Biochemist: Which surface of the target, a Thalassospira iron-sulfur cluster repair di-iron protein, does this nanobody cover?

Target sequence: MCADAQTVPVASDFLNRRVGELAASIPGATRVFRRHRINFCCAGERELIQAIEKRGLDAQVIVDELVALENVDDALPVAADTPTLITFILNRYHDTHRAELQELVLLARKVERVHANDENCPIGLSAILEELLIDLNDHMIKEETVLFPVMLNADAMVMGPIAQMRFEHENHGEYIHRLEAVTSHLSLPGGACNSWRALYDGVAKLIEDLVAHIYIENRVLFPRFER

Starting nanobody: QVQLQESGGGLVQAGGSLRLSCAASGRTSSISIMGWFRQAPGKEREFVAAINLSGGSTNYADSVKGRFTISRDNAKNTVYLQMNSLKPEDTAVYYCAAFVRVGGLTYPDYWGQGTQVTVSS

Co-folded model of the target and the binder:
Amino acid sequence: MCADAQTVPVASDFLNRRVGELAASIPGATRVFRRHRINFCCAGERELIQAIEKRGLDAQVIVDELVALENVDDALPVAADTPTLITFILNRYHDTHRAELQELVLLARKVERVHANDENCPIGLSAILEELLIDLNDHMIKEETVLFPVMLNADAMVMGPIAQMRFEHENHGEYIHRLEAVTSHLSLPGGACNSWRALYDGVAKLIEDLVAHIYIENRVLFPRFER
Amino acid sequence: QVQLQESGGGLVQAGGSLRLSCAASGRTSSISIMGWFRQAPGKEREFVAAINLSGGSTNYADSVKGRFTISRDNAKNTVYLQMNSLKPEDTAVYYCAAFVRVGGLTYPDYWGQGTQVTVSS
Repeated sequence: MCADAQTVPVASDFLNRRVGELAASIPGATRVFRRHRINFCCAGERELIQAIEKRGLDAQVIVDELVALENVDDALPVAADTPTLITFILNRYHDTHRAELQELVLLARKVERVHANDENCPIGLSAILEELLIDLNDHMIKEETVLFPVMLNADAMVMGPIAQMRFEHENHGEYIHRLEAVTSHLSLPGGACNSWRALYDGVAKLIEDLVAHIYIENRVLFPRFER
Repeated sequence: QVQLQESGGGLVQAGGSLRLSCAASGRTSSISIMGWFRQAPGKEREFVAAINLSGGSTNYADSVKGRFTISRDNAKNTVYLQMNSLKPEDTAVYYCAAFVRVGGLTYPDYWGQGTQVTVSS
């Protein structure tokens, strides 16, 4: 019995996809892009091939690293109905951000205090995380108490609120840029203590989660109500 | 209380450019956000771009980012959509919208009648 030929994804399947979509949908992709200095935050609508060419990178290397990530079964629920999608956003992102940001602020203060004399110390990181905690929580409260309830009741007056939330998502993208800058793209110095390593691992997770959070709201949830 | 008039649509070849205008009249001082939406034949309306009139921040649909630019002239109560590198897929009726903030997240909306953009291949 001859087995059917498998259709194997070719390198061009990734190369024609947008950097931002890849960053949101493939767990770990933001770490690949950061390692190669590919901007995944503010220019994420650019196709991967364009970003690779701009950086003079080897496309096969990038594609191989992304293929290695596809073994993770953590797809965003893009086909879910609106109540299921909202529940997912609340549990996976809103609750998680609140818990993790509070811990990261404390850890950043510790690292900044202990390593204040190290030239690689991320001075200002805790301040950025505190600003983000306040702004993101205010944003999420507006979604939880006003926007999402209106969406669940099929109320007609959501397009203005959605436009406002889209502007606030741009501001959250700017926080990602600032977090990357103050940490030199999460470059951990040689001999960094366990707390410093844990801090940068946590910030990396926060950035990945925030990219996916903004993506699923902007690209999946909000369009359902802008028709 | 707010009236919107679009202009600048037309026929253009792929790769070309057009600039749409949306002039607001009436109770315009209450407008906080203006934006553009489009609807192709047989498809649902979709978001294109928006601008916050107080701070000037902008937001774009992914399909138009890098090709379209929204801007404003507050003295004329007018927003513009500069559309470059046009594709046949951009063919649609383009609608201007204005969102008036009355408190919290309450934004009554106002719409223009639309202007046709046709991009030939």

Structural biologist: A mostly helical surface, centred on target residues M159 to E170 and extending to K142, V146, R219 and the C-terminus. Numbering is sequential along each chain, not by an antibody scheme. All structures and outcomes here are computed predictions, not measurements.

Biochemist: Each mutant builds on the best design so far, the incumbent. What does L105->G do?

Structural biologist: In CDR3, L105 rests against target K142, V146 and P161. The substitution is expected to reduce affinity sharply, and the nanobody can no longer be placed reliably. Glycine probably leaves that largely nonpolar patch uncovered.

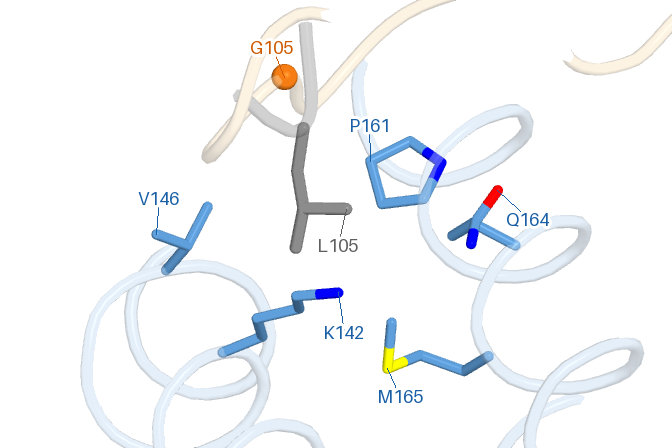
L105->G beside target K142, V146 and P161, with the old residue gray, the new one orange and the target's residues blue. Only one of the repeated predictions is pictured each time, with dashes for its possible hydrogen bonds; a bond that most other predictions lack is treated as absent in the text.

Biochemist: And M34->S?

Structural biologist: M34, in CDR1, has no lasting contact with the target. Serine is expected to reduce affinity greatly, and no dependable binding mode emerges. Contacts don't explain this; methionine may support the nanobody's core.

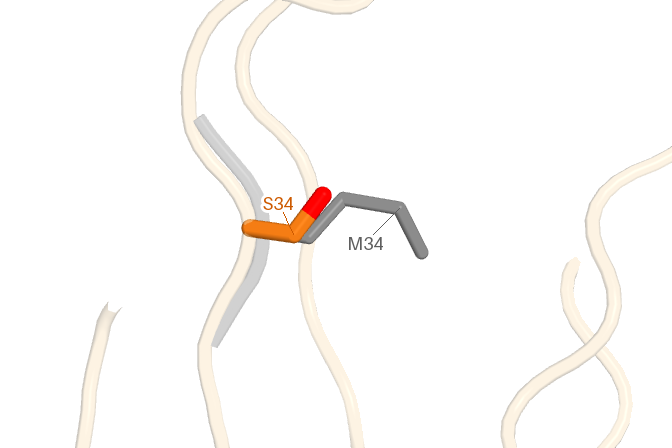
M34->S laid onto the incumbent's pose, with no target residue close enough to draw.

Biochemist: What about Y107->G?

Structural biologist: This CDR3 tyrosine lies over target G160 and P161. Its removal is expected to reduce affinity severely, and the nanobody's position becomes uncertain. A flat ring likely suits the shallow surface that glycine and proline offer.

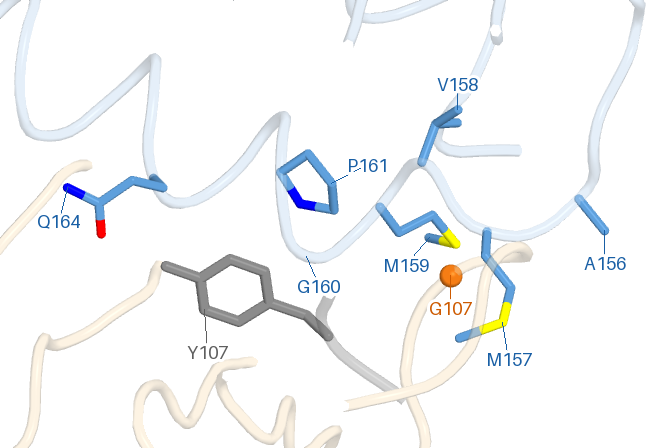
Y107->G laid onto the incumbent's pose, near target G160 and P161.

Biochemist: How does P108->D fare?

Structural biologist: P108, also in CDR3, touches target M157. Aspartate is expected to enhance affinity, so this mutant becomes the incumbent. D108 forms no persistent contact, leaving the gain unexplained; perhaps the loop settles better without proline's constraint.

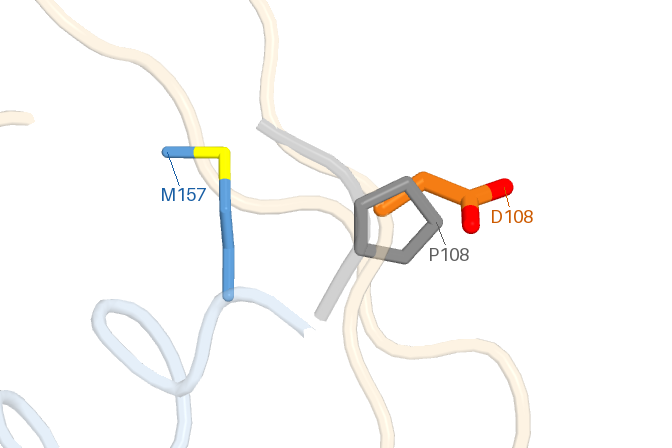
P108->D beside target M157.

Biochemist: Suppose N59->G, L105->E and Y107->L come together?

Structural biologist: N59, in CDR2, contacts target R166 and F167 and hydrogen-bonds to E170 and the R166 backbone. Binder L105 now also reaches target Q164 and M165, while Y107 covers target G160 and P161. The combination is expected to reduce affinity heavily, leaving the binding mode unresolved. Lost hydrogen bonds, a charge on a nonpolar patch and the missing ring could each contribute.

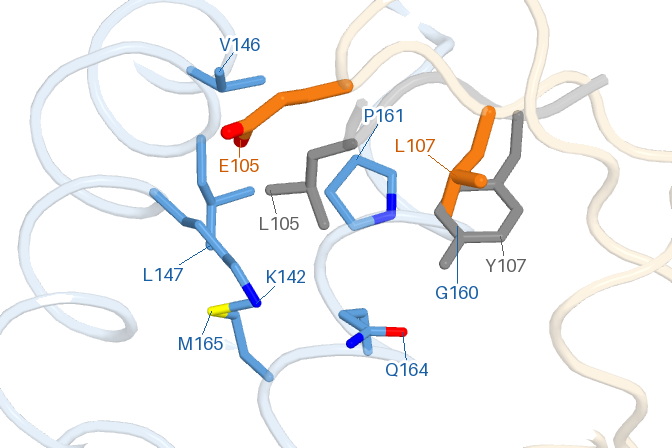
Y107->L and L105->E near target K142, V146, G160 and P161.

Biochemist: What happens with A50->M?

Structural biologist: A50, in CDR2, only grazes target F167. Methionine is expected to reduce affinity substantially, even though it lies against both A163 and F167 of the target. The long side chain may be too bulky for the space.

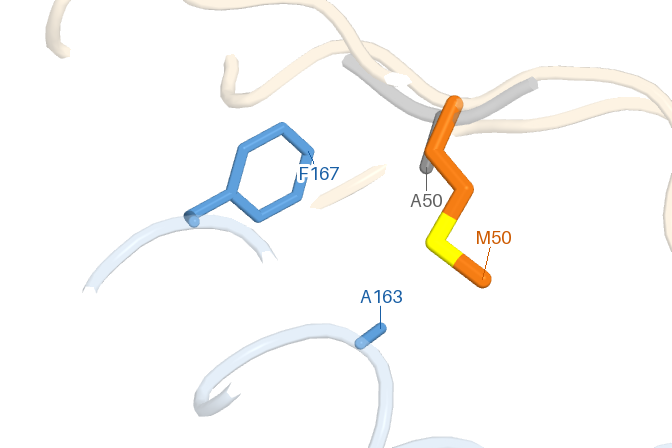
A50->M beside target A163 and F167.

Biochemist: How about I33->Q, F99->T and D109->E?

Structural biologist: I33, in CDR1, meets target A163 and F167. In CDR3, F99 covers target M159 and G160, and D109 skims target M157. This mutant is expected to reduce affinity greatly and cannot be positioned with confidence. Making two nonpolar contacts polar is a plausible cause, though the effects can't be separated.

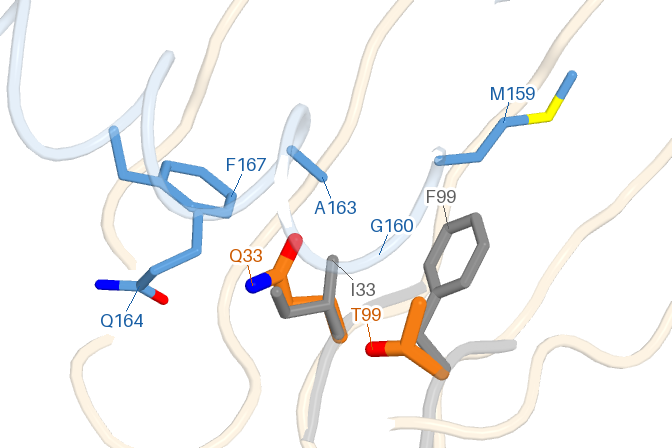
I33->Q and F99->T laid onto the incumbent's pose, near target M159, G160, A163 and F167.

Biochemist: And A50->V?

Structural biologist: A50 still makes glancing contact with target F167. Valine is expected to enhance affinity, and it joins D108 in the incumbent. It reaches target A163 and F167 just as methionine does, so its compact shape probably makes the difference. Binder N59 also gains a hydrogen bond to target R166 while leaving F167.

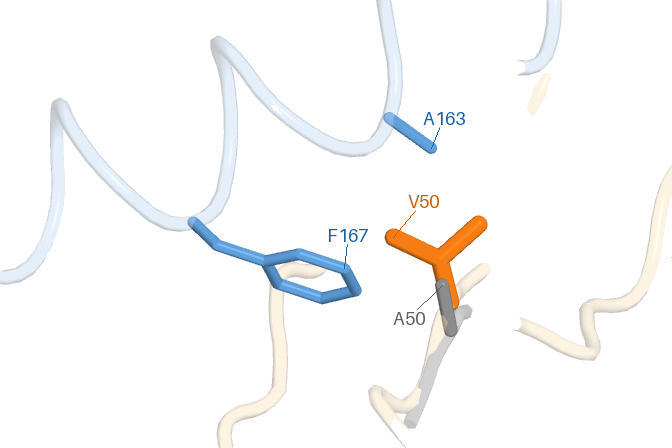
A50->V beside target A163 and F167.

Biochemist: What of I51->L, N59->S and L105->F together?

Structural biologist: I51, in CDR2, brushes target F167; N59 hydrogen-bonds to target R166 and E170; L105 covers the patch around target V146. This mutant is expected to enhance affinity, and all three substitutions carry forward. L51 remains peripheral, S59 contacts target R166 and keeps the E170 hydrogen bond, and F105 covers the same patch. Framework R45 gains a hydrogen bond to the target's E226 backbone. No single substitution can take the credit.

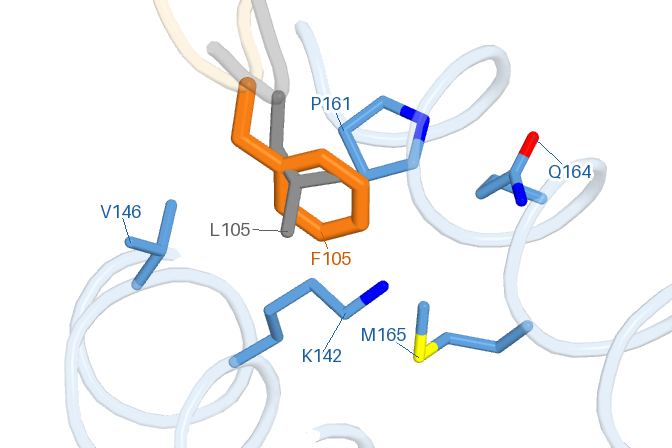
L105->F beside target K142, V146, P161, Q164 and M165.

Biochemist: What follows from I33->V, S57->G and F105->L?

Structural biologist: I33 touches target A163 and F167, S57 in CDR2 leans on target F167, and F105 spans its patch. Together the substitutions are expected to reduce affinity sharply. V33 loses target A163, G57 hardly reaches target F167, and L105 loses target Q164 and M165. The smaller residues probably loosen the fit.

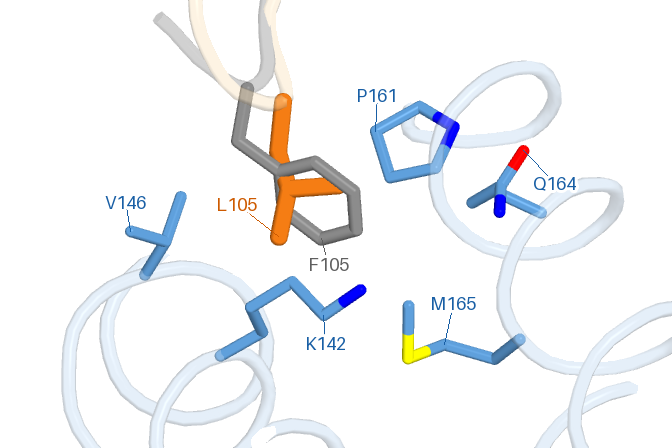
F105->L near target K142, V146, P161, Q164 and M165.

Biochemist: And S59->R?

Structural biologist: S59 sits against target R166 and hydrogen-bonds to E170. Arginine is expected to reduce affinity greatly. It forms a salt bridge with target E170 but brings its positive charge close to R166, and framework F37, R45 and F47 each lose packing. Repulsion and bulk likely outweigh the new pairing.

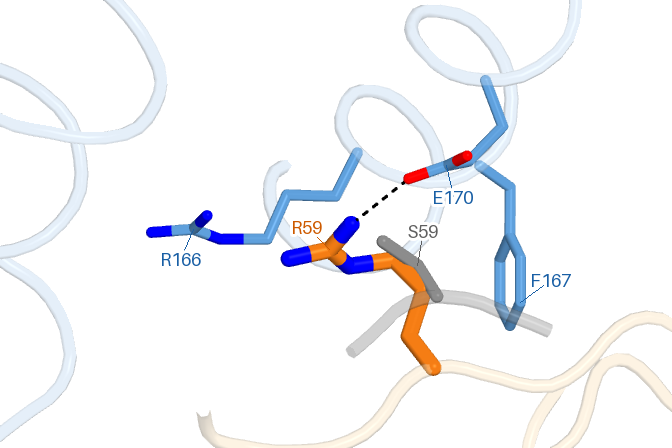
S59->R beside target R166, F167 and E170.

Biochemist: What does T58->S do?

Structural biologist: T58, in CDR2, just skirts target F167 and E170. Affinity is expected to stay about the same, so the incumbent stands. Serine is equally peripheral, suggesting threonine's methyl contributes little.

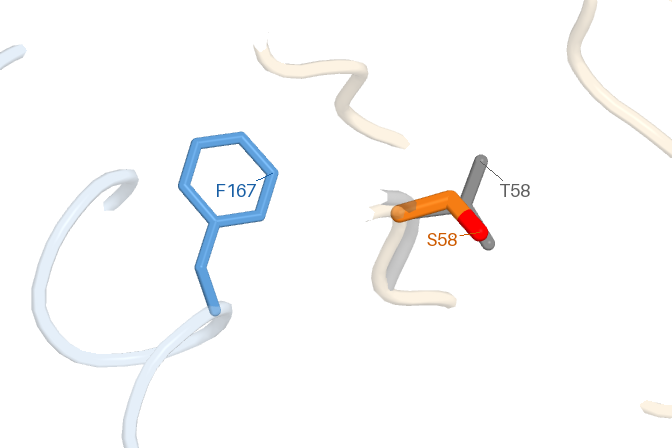
T58->S near target F167.

Biochemist: And T58->M?

Structural biologist: Replacing that same lightly touching threonine is expected to leave affinity essentially unchanged, and T58 stays. Methionine also only grazes target F167 and E170, so this side chain probably points away from the interface.

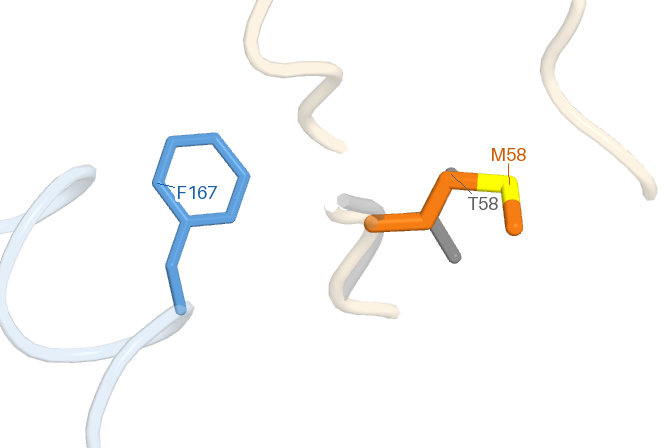
T58->M near target F167.

Biochemist: How does F105->L fare alone?

Structural biologist: F105 contacts target K142, V146, P161, Q164 and M165. Little change in affinity is expected, and phenylalanine remains. Leucine keeps all but target K142. The earlier triple's loss therefore probably involves I33->V, S57->G or both.

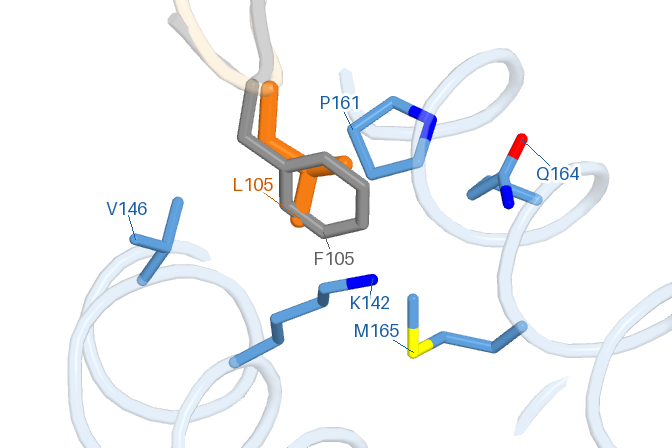
F105->L beside target K142, V146, P161, Q164 and M165.

Biochemist: Suppose V50->A, S59->N and F105->G are combined?

Structural biologist: V50 meets target A163 and F167, S59 meets target R166 and E170, and F105 covers its patch. This mutant is expected to reduce affinity severely. A50 loses target A163, N59 keeps the hydrogen bond to target E170, and G105 scarcely reaches target V146 and P161. Lost nonpolar packing is the likely cause, consistent with the single substitutions at 50 and 105.

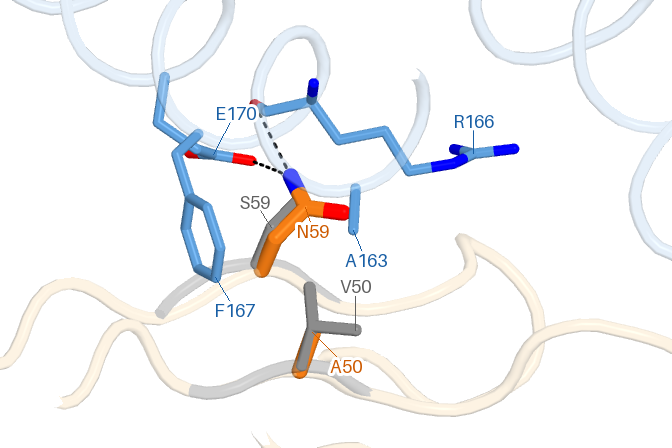
S59->N and V50->A near target A163, R166, F167 and E170.

Biochemist: What about F105->W?

Structural biologist: F105 lies across the patch around target V146 and P161. With tryptophan, affinity is expected to hold roughly steady, so the incumbent stays. The larger ring keeps that patch except target Q164; extra size apparently adds nothing.

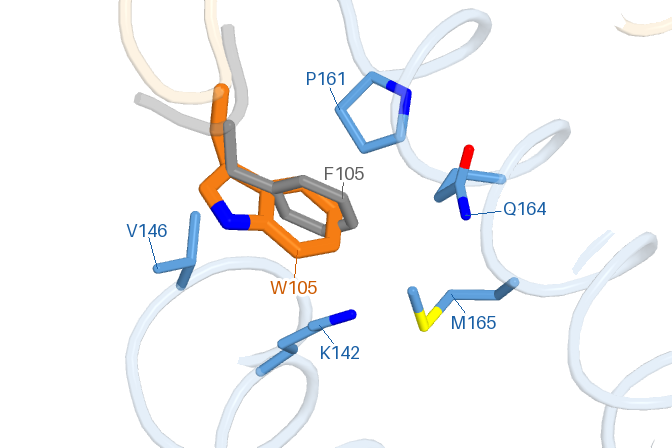
F105->W beside target K142, V146, P161, Q164 and M165.

Biochemist: And Y107->F?

Structural biologist: Y107 rests on target G160 and P161. Phenylalanine is expected to give similar affinity, and tyrosine is retained. The ring keeps both contacts, suggesting the hydroxyl is dispensable.

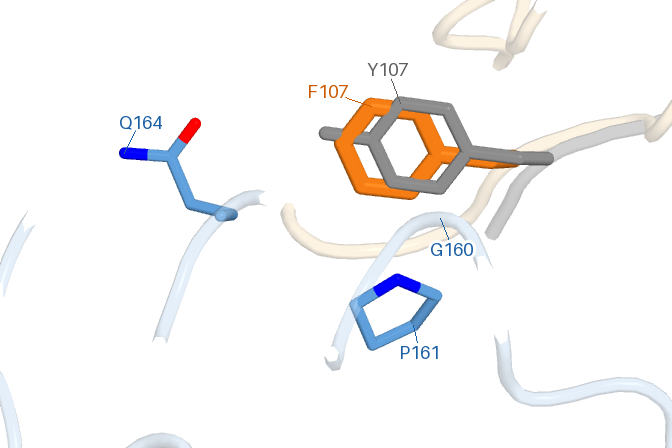
Y107->F beside target G160, P161 and Q164.

Biochemist: Which design is best overall?

Structural biologist: The incumbent carrying A50->V, I51->L, N59->S, L105->F and P108->D. Together these are expected to enhance affinity greatly over the start, with a confidently predicted interface.

Final nanobody: QVQLQESGGGLVQAGGSLRLSCAASGRTSSISIMGWFRQAPGKEREFVAVLNLSGGSTSYADSVKGRFTISRDNAKNTVYLQMNSLKPEDTAVYYCAAFVRVGGFTYDDYWGQGTQVTVSS

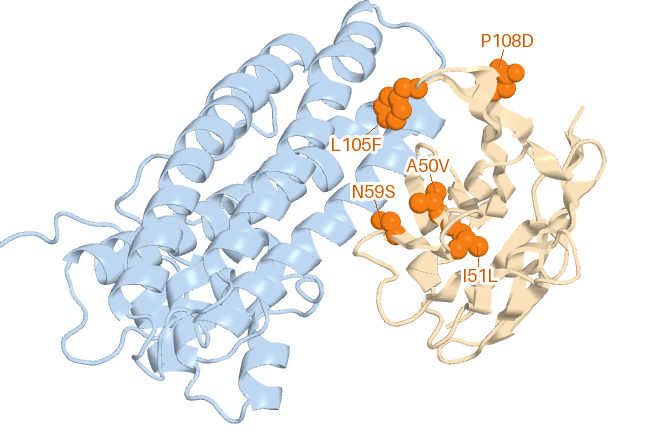
The final complex, target pale blue and binder pale orange, with side chains that differ from the start as orange spheres.

Biochemist: So what does this target want from a binder?

Structural biologist: The predictions favor well-fitted nonpolar cover. In CDR3, that means leucine, phenylalanine or tryptophan at 105, against target V146 and P161, and an aromatic ring at 107, over target G160 and P161. Aspartate is preferred to proline at 108. Target A163 and F167 suit a compact valine at binder position 50, probably helped by I33 and S57, while a small hydrogen-bonding residue at 59 suits target E170.

Binder F37, F99 and W111 surround target M159, framework R45 holds the target's C-terminal backbone, and D62 pairs with target R219, though no mutant isolates these contacts. Position 58 appears tolerant. The predictions disfavor glycine at 105 or 107, methionine at 50, serine at 34, and arginine at 59 beside target R166.